The target is homoserine O-acetyltransferase from Succinatimonas hippei, or possibly one domain of it: MPINIPNGLPAASVLAGEQIFVMTEERATHQDIRPLTLLFLNLMPKKIATEIQYMRKLSNTPLQVNIDLLRVDKHISKNTPQPHLDTFYKDFEEIEGRNYDGMIITGAPLDQIDFSDVTYWDKLEKIITWSKEHVTSTLFSCWGVAAGLKIFYDLPLINRKEKLSGVFLHHTAQSLNPLIRGFDDTFLAPHSRFIDFPSDVIRKHTDLEILADSEITGMFLAATPDRRQVFVTGHPEYDATTLSDEYRRDLAAGKDPKLPENYFPHDDPTQIPSCVWRSHASLLFGNWLNYYVYQITPYKW

The starting design is a 76-residue minibinder: GKRYITLEEFREIIRELAEKAKNGEDISEVIEELRRYRINLSLLDEFFMIIYEIVKEFGLDYLSFLEMFFRALQNQ

Computed backbone of the complex, before any changes:
Amino acid sequence: MPINIPNGLPAASVLAGEQIFVMTEERATHQDIRPLTLLFLNLMPKKIATEIQYMRKLSNTPLQVNIDLLRVDKHISKNTPQPHLDTFYKDFEEIEGRNYDGMIITGAPLDQIDFSDVTYWDKLEKIITWSKEHVTSTLFSCWGVAAGLKIFYDLPLINRKEKLSGVFLHHTAQSLNPLIRGFDDTFLAPHSRFIDFPSDVIRKHTDLEILADSEITGMFLAATPDRRQVFVTGHPEYDATTLSDEYRRDLAAGKDPKLPENYFPHDDPTQIPSCVWRSHASLLFGNWLNYYVYQITPYKW
Amino acid sequence: GKRYITLEEFREIIRELAEKAKNGEDISEVIEELRRYRINLSLLDEFFMIIYEIVKEFGLDYLSFLEMFFRALQNQ
């Protein structure tokens, strides 16, 4: 719950001038606090790990959050028990008539194929287009960013020669946009992708406000002016060990992967890495829920 | 501190758990054994696939087994 302070106390005016949401006694007595309903489109092969990664970030809020899990199709998974999908996931046709306060579209391991080779592309395009009319704010993650940029801005994939993998420093924009409220001037975040999002390309071909980027990673965080589309190219939801597990999987598959950058202590993959992005990741999702999903979404659809 | 459980160690523990559950036996000792390990959350899908495979082998209901499993983990 936001801070509830008396009218006329100097703190109310000072915090409001800093664009911090403050409940006044008068507003607090007339405010309905309603639950949010989110749609989670999970495109990752490891459904359960991904659910927990995102739900942990979404649970650090005083707001009530209801979550519908969405699968893009009924393809039988080799990575997730079928009863899990059949019990907990909805198909698009079941929810097509609903409205949602927020939506998350995850990444997928599709970085190195053309959009035309994605077997569910037509369904995904339908869902993403549908979200413009039915979802107040949609957050796109990693490969989901590439899909959203293609559909909304007709931007093609920009492939990397080498995987961008590791933990990187980003610069926070000088902006009053509440999505970055409380961010340090620089912060760390992990990336794992074969796709580039160069900031200059994004600035030239879109109306997005870039809220964080780096020379190495390009755009990290951006939003449309109306705050209805948010793009996160990295993986702030990752656990401390996720990049290690990806490295070991690729090594076991004979792919000769490079070590993730700035991740293993002393570049020694036998060491246990720390999560050095947890606080900014939690803040990003908290700001999105509080300022984009809750504060923009009408009481009634 | 605790070390991470391997997939094969987890498989053996779940097999013992499923056998005891099928026979109506006390499971608390098996649950305590599992608690001696750290779980790598990036491998949760693999761990739940192991549960699913073993529960099917024993003719048990997957969702009912999970409810029992999580309740037992929470009670200690």

The site combines helical target residues, including P10, V14, I48, P83, T87, T241 and D245, with loop residues such as K46 and N79 to P81. Binder N40 and S42 hydrogen-bond around target T241 and D245, the binder's third helix lies across target K46, I48 and P81, and its fourth reaches P83, T87 and F88. All structures and changes in binding here come from computation, not measurement. Each trial edits the incumbent, the best design so far, and is compared with it.

Under N40Y/F48S/Y62H, predicted binding is worse. Binder Y40 loses the asparagine's hydrogen bonds to target T241 and D245, the small S48 no longer reaches target I48, and H62 keeps target P83 but not P81. Binder D45 also loses its bond to target T80, although L44 gains target I48. Any of these losses could contribute.

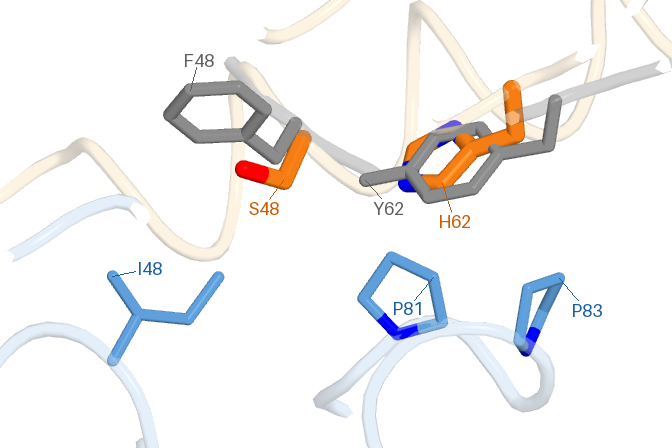
F48S and Y62H near target I48, P81 and P83, with old side chains in gray, new ones in orange and target residues in blue. These views use one predicted model apiece and draw its polar contacts as dashes; only those that persist from model to model count as bonds in the text.

The computed effect of S42A/D45E is strongly unfavorable, and no reliable pose emerges. Binder S42 had hydrogen-bonded to target T241, T242 and D245, and D45 to T80 and the backbone of K47, I48 and A49. Alanine lacks the hydroxyl and glutamate lengthens the acid's reach, so either could upset this closely fitted network.

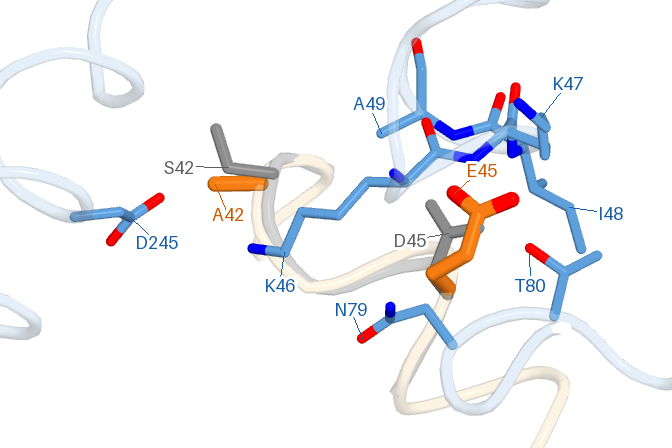
S42A and D45E laid onto the earlier pose, near target K46 to A49, T80 and D245.

With S42N/F48M, the binder ranks above the incumbent in predicted binding and replaces it. Binder N42 preserves the serine's hydrogen bonds and now rests against target T242 instead of D245. In the third helix, M48 covers target I48 and P81 as phenylalanine did, and L44 gains I48. An amide and a flexible hydrophobic chain may fit these spots better, but their contributions cannot be separated.

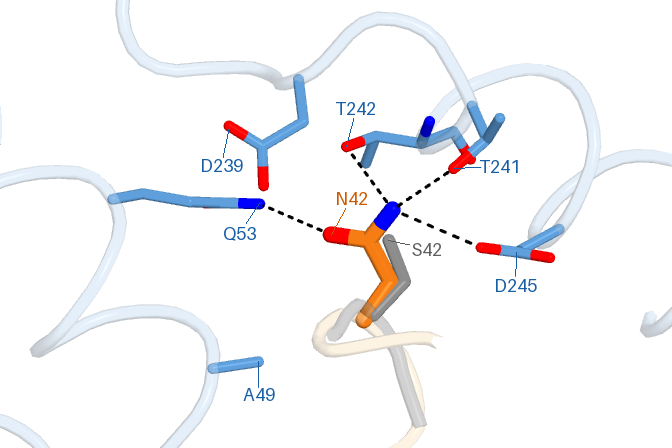
S42N near target D239, T241, T242 and D245.

Under L41V, modelled binding is better, and the edit is kept. This binder loop residue touches target V14 before and after, while its neighbors N40 and N42 lose hydrogen bonds to target D245 and T242, respectively. The contacts do not explain the gain, though the shorter side chain may sit more comfortably.

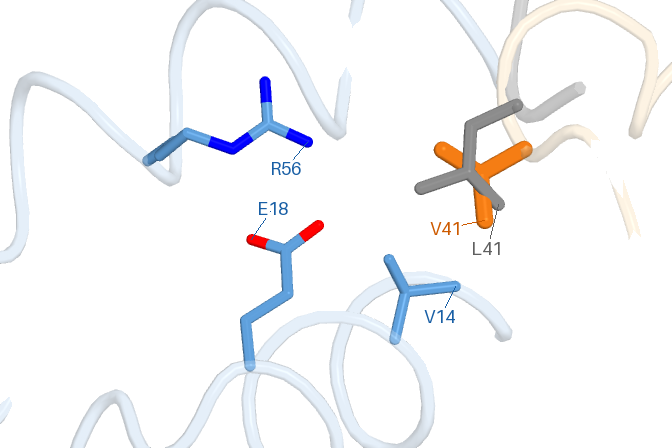
L41V near target V14, E18 and R56.

The predicted effect of Q76N is negligible, so the incumbent stays. Neither amide at the binder's C-terminus makes lasting contact with the target.

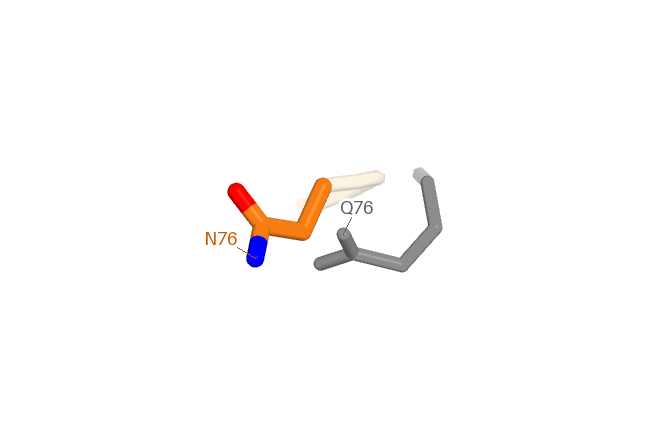
Q76N, with no target residue close enough to draw.

With E46D/L66V, the design is expected to bind better and becomes the incumbent. Binder D46 holds the salt bridge to target K46 with a shorter side chain, while position 66, in the fourth helix, stays off the interface. Binder N40 and N42 recover their hydrogen bonds to target D245 and T242, though N42 gives up its backbone bond to K46. The pair may seat the loop more favorably.

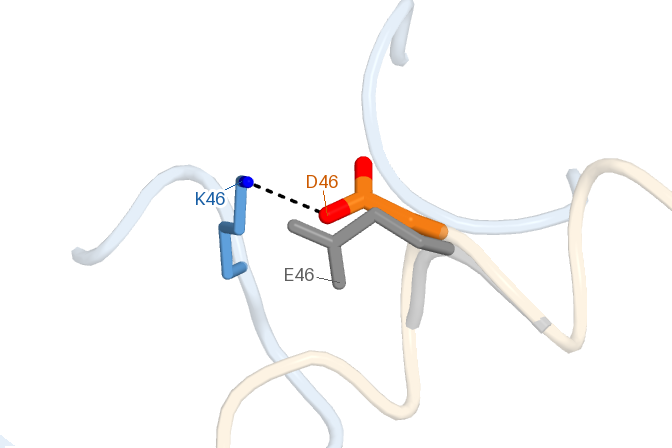
E46D beside target K46.

Under D46Y/L63Q, computed binding is worse. Binder Y46 merely lies against target K46, without the salt bridge, and N42 loses its bond to target T242. Binder Q63 touches target F88 as well as T87, but brings a polar amide to an aromatic surface. Both the lost charge pairing and this mismatch are plausible costs.

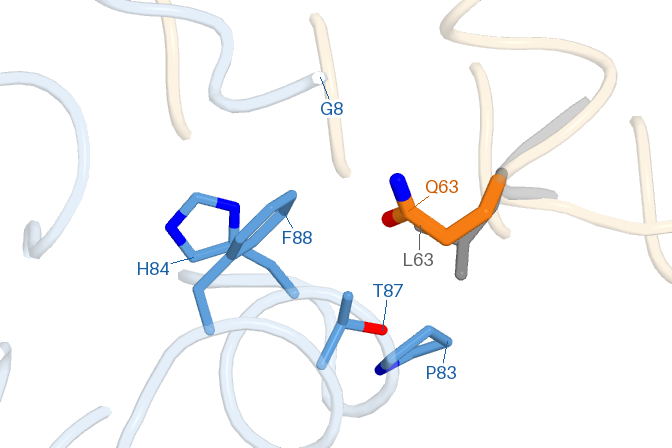
L63Q near target P83, H84, T87 and F88.

The modelled effect of V41I/F70E is strongly unfavorable. Binder I41 still meets target V14, but E70 only grazes target P10 and S13, which the phenylalanine had covered from the fourth helix. Replacing that ring with a charge is the more visible loss. However, position 41 has already preferred valine to leucine, so isoleucine's extra bulk may also count.

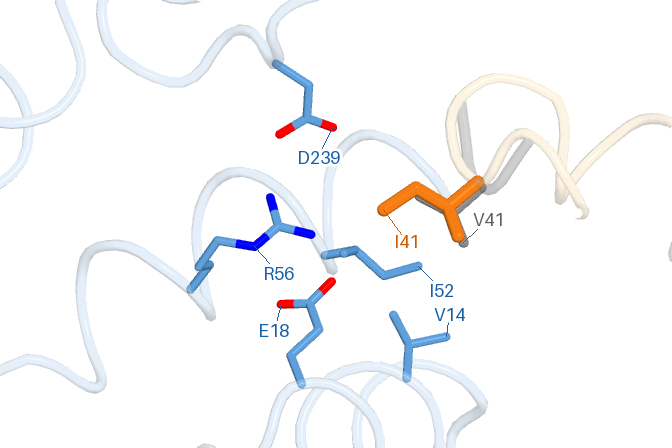
V41I near target V14, E18, I52 and R56.

With D45Y/M49L, the binder falls far below the incumbent in predicted binding and cannot be placed with confidence. A bulky tyrosine is unlikely to reproduce the bonds from binder D45 to the backbone of target K47 to A49. Branched leucine may also follow the target's N79 to P81 loop less well than methionine.

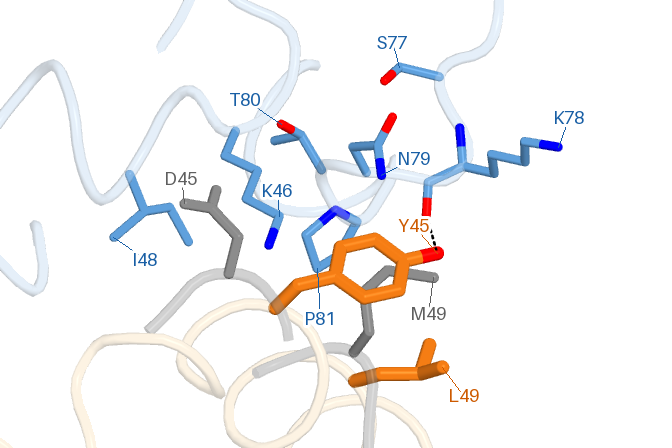
D45Y and M49L near target K46, I48 and S77 to P81.

Under M48W, predicted binding is much worse. The binder's tryptophan retains target I48 and P81 and adds P10, so touching more of the target is not enough. Since phenylalanine and methionine are both accommodated here, the larger, rigid indole probably crowds the space.

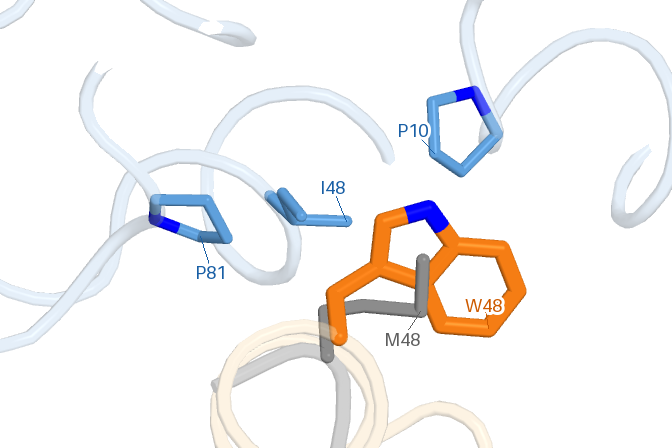
M48W among target P10, I48 and P81.

The computed effect of N42W/M48K is strongly unfavorable, and the binder adopts a different pose. Binder W42 leaves target T241, T242 and D245 for V22 to T24 and R27, while K48 leaves I48 and P81 for Y294, T297 and Y299. A large ring in the polar cluster and a charge in the hydrophobic patch probably make the original site unsuitable.

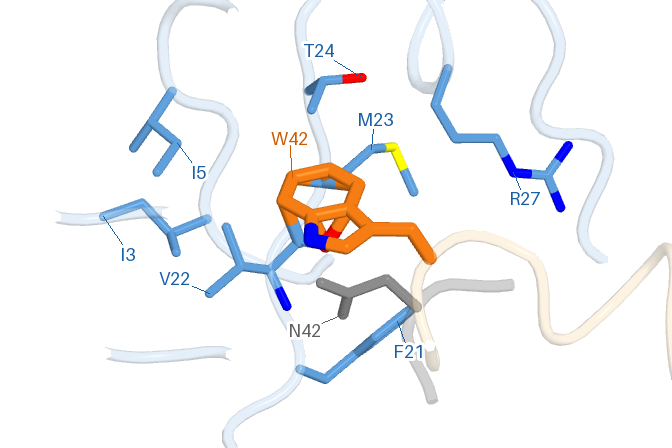
N42W, with the old binder laid onto the new pose, near target F21 to T24 and R27.

With R38S/L44M/L63I, the design surpasses the incumbent in modelled binding and takes its place. Binder M44 extends from target I48 to I52, and I63 adds target F88 to T87, while position 38 has no stable contact in either form. Broader hydrophobic coverage is a reasonable explanation, although no edit is isolated. Glutamine at 63 also reached F88, in a losing design, so that contact alone guarantees nothing.

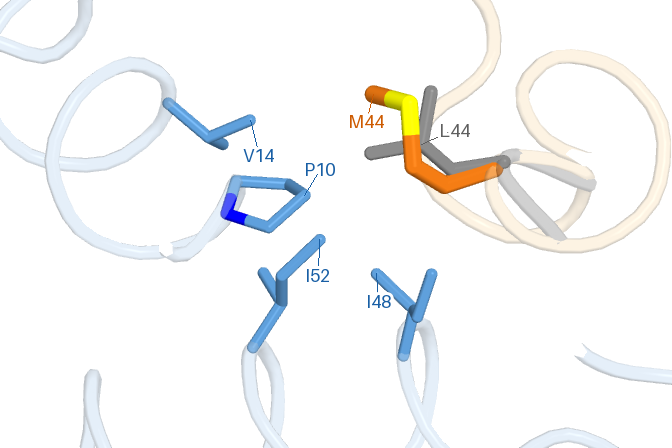
L44M near target P10, V14, I48 and I52.

Under D46E/Y52R/F70W, expected binding is much worse, with no dependable pose. Binder Y52 had covered target P81 and P83, and arginine replaces its proline-friendly ring with a flexible, charged chain. Tryptophan may be too large against target P10 and S13. Glutamate at binder position 46 formed the salt bridge in earlier designs, making it the least likely cause of the lost pose.

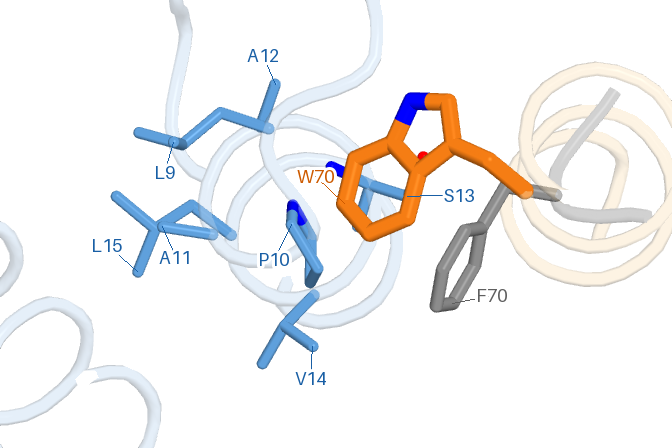
F70W laid onto the earlier pose, near target L9 to L15.

The predicted effect of Y4F is essentially null, and it is not kept. The edit removes a hydroxyl from a binder loop residue that does not engage the target.

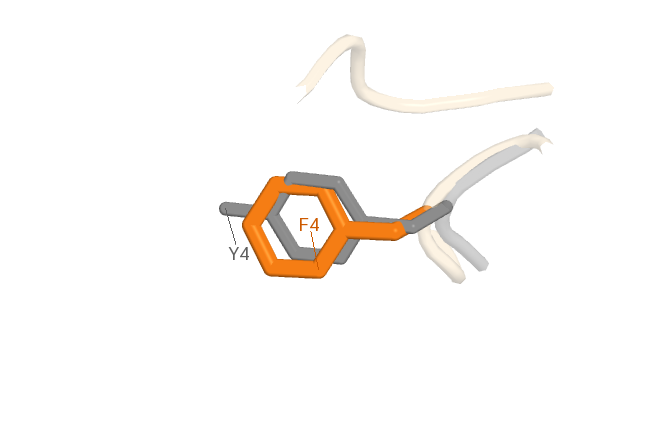
Y4F, with no target residue near enough to show.

With Q76N, now tried on the newer incumbent, computed binding is about level, and the glutamine stays. The binder's terminal residue again forms no persistent contact.

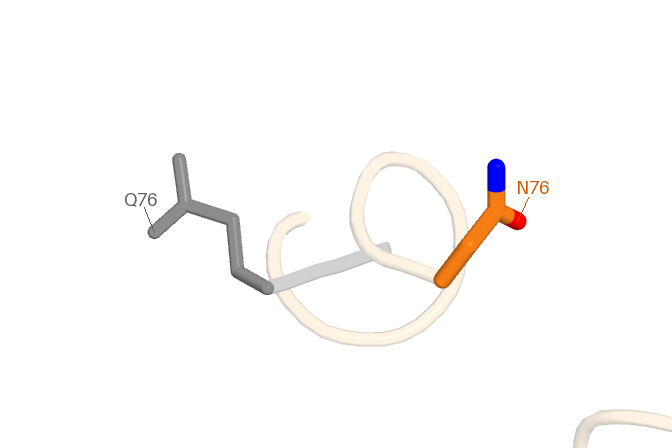
Q76N, with the old binder laid onto the new pose and no target residue within drawing range.

Under R35K, modelled binding is largely unaffected, and the incumbent stands. The edit conserves a positive charge in the binder's second helix, where neither side chain steadily meets the target.

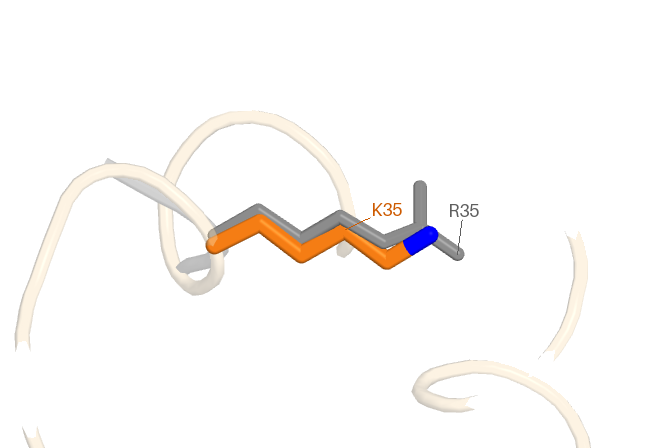
R35K, with no target residue close enough to appear.

The predicted effect of D46Y/M49Y is strongly unfavorable. Binder Y46 touches and hydrogen-bonds to target K46, but cannot pair with its charge. Binder Y49 meets target N79, T80 and P81 just as methionine did, though perhaps with a poorer fit. Both designs containing Y46 fare badly, which suggests that the salt bridge matters, but each carries another edit.

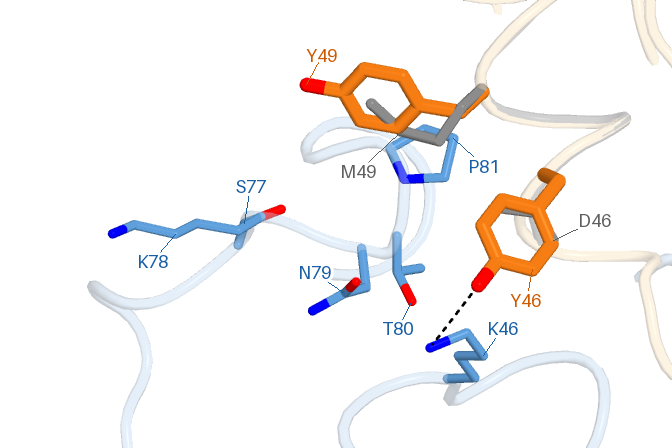
D46Y and M49Y near target K46 and S77 to P81.

The best design overall carries R38S/L41V/S42N/L44M/E46D/F48M/L63I/L66V. It is predicted to bind far better than the start, with a confidently modelled interface: GKRYITLEEFREIIRELAEKAKNGEDISEVIEELRRYSINVNLMDDFMMIIYEIVKEFGLDYISFVEMFFRALQNQ

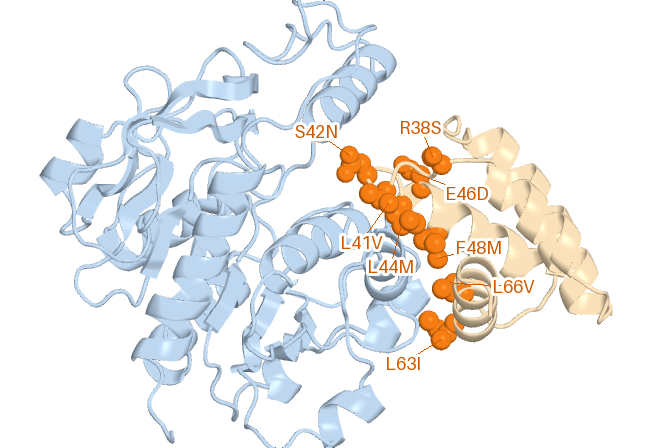
The final complex, with the target in pale blue, the binder in pale orange and side chains that differ from the start as orange spheres.

Against this target, the predictions favor compact polar side chains at the hydrogen-bonding positions. Binder D45 engages target T80 and the backbone of K47 to A49, and D46 pairs with target K46. Binder N40 bonds to target D245, and N42 to D239, T241, T242 and D245.

Around these, the predictions favor hydrophobic side chains of moderate size: binder V41 against target V14 and I52, M44 against I48 and I52, M48 against P10, I48 and P81, M49 along N79 to P81, and I63 against T87 and F88. Aromatic rings serve at the target's prolines, with binder Y52 and Y62 on P81 and P83, and F70 on P10 and S13.

The clearest things to avoid are excess bulk at binder position 48 and, more mildly, leucine in place of valine at 41. Evidence from combined edits also argues against replacing D45, removing the acid at 46, placing large rings at 40, 42 or 49, or introducing charges at 48, 52 or 70. Conservative edits away from the interface, at 4, 35 and 76, leave predicted binding much as it was.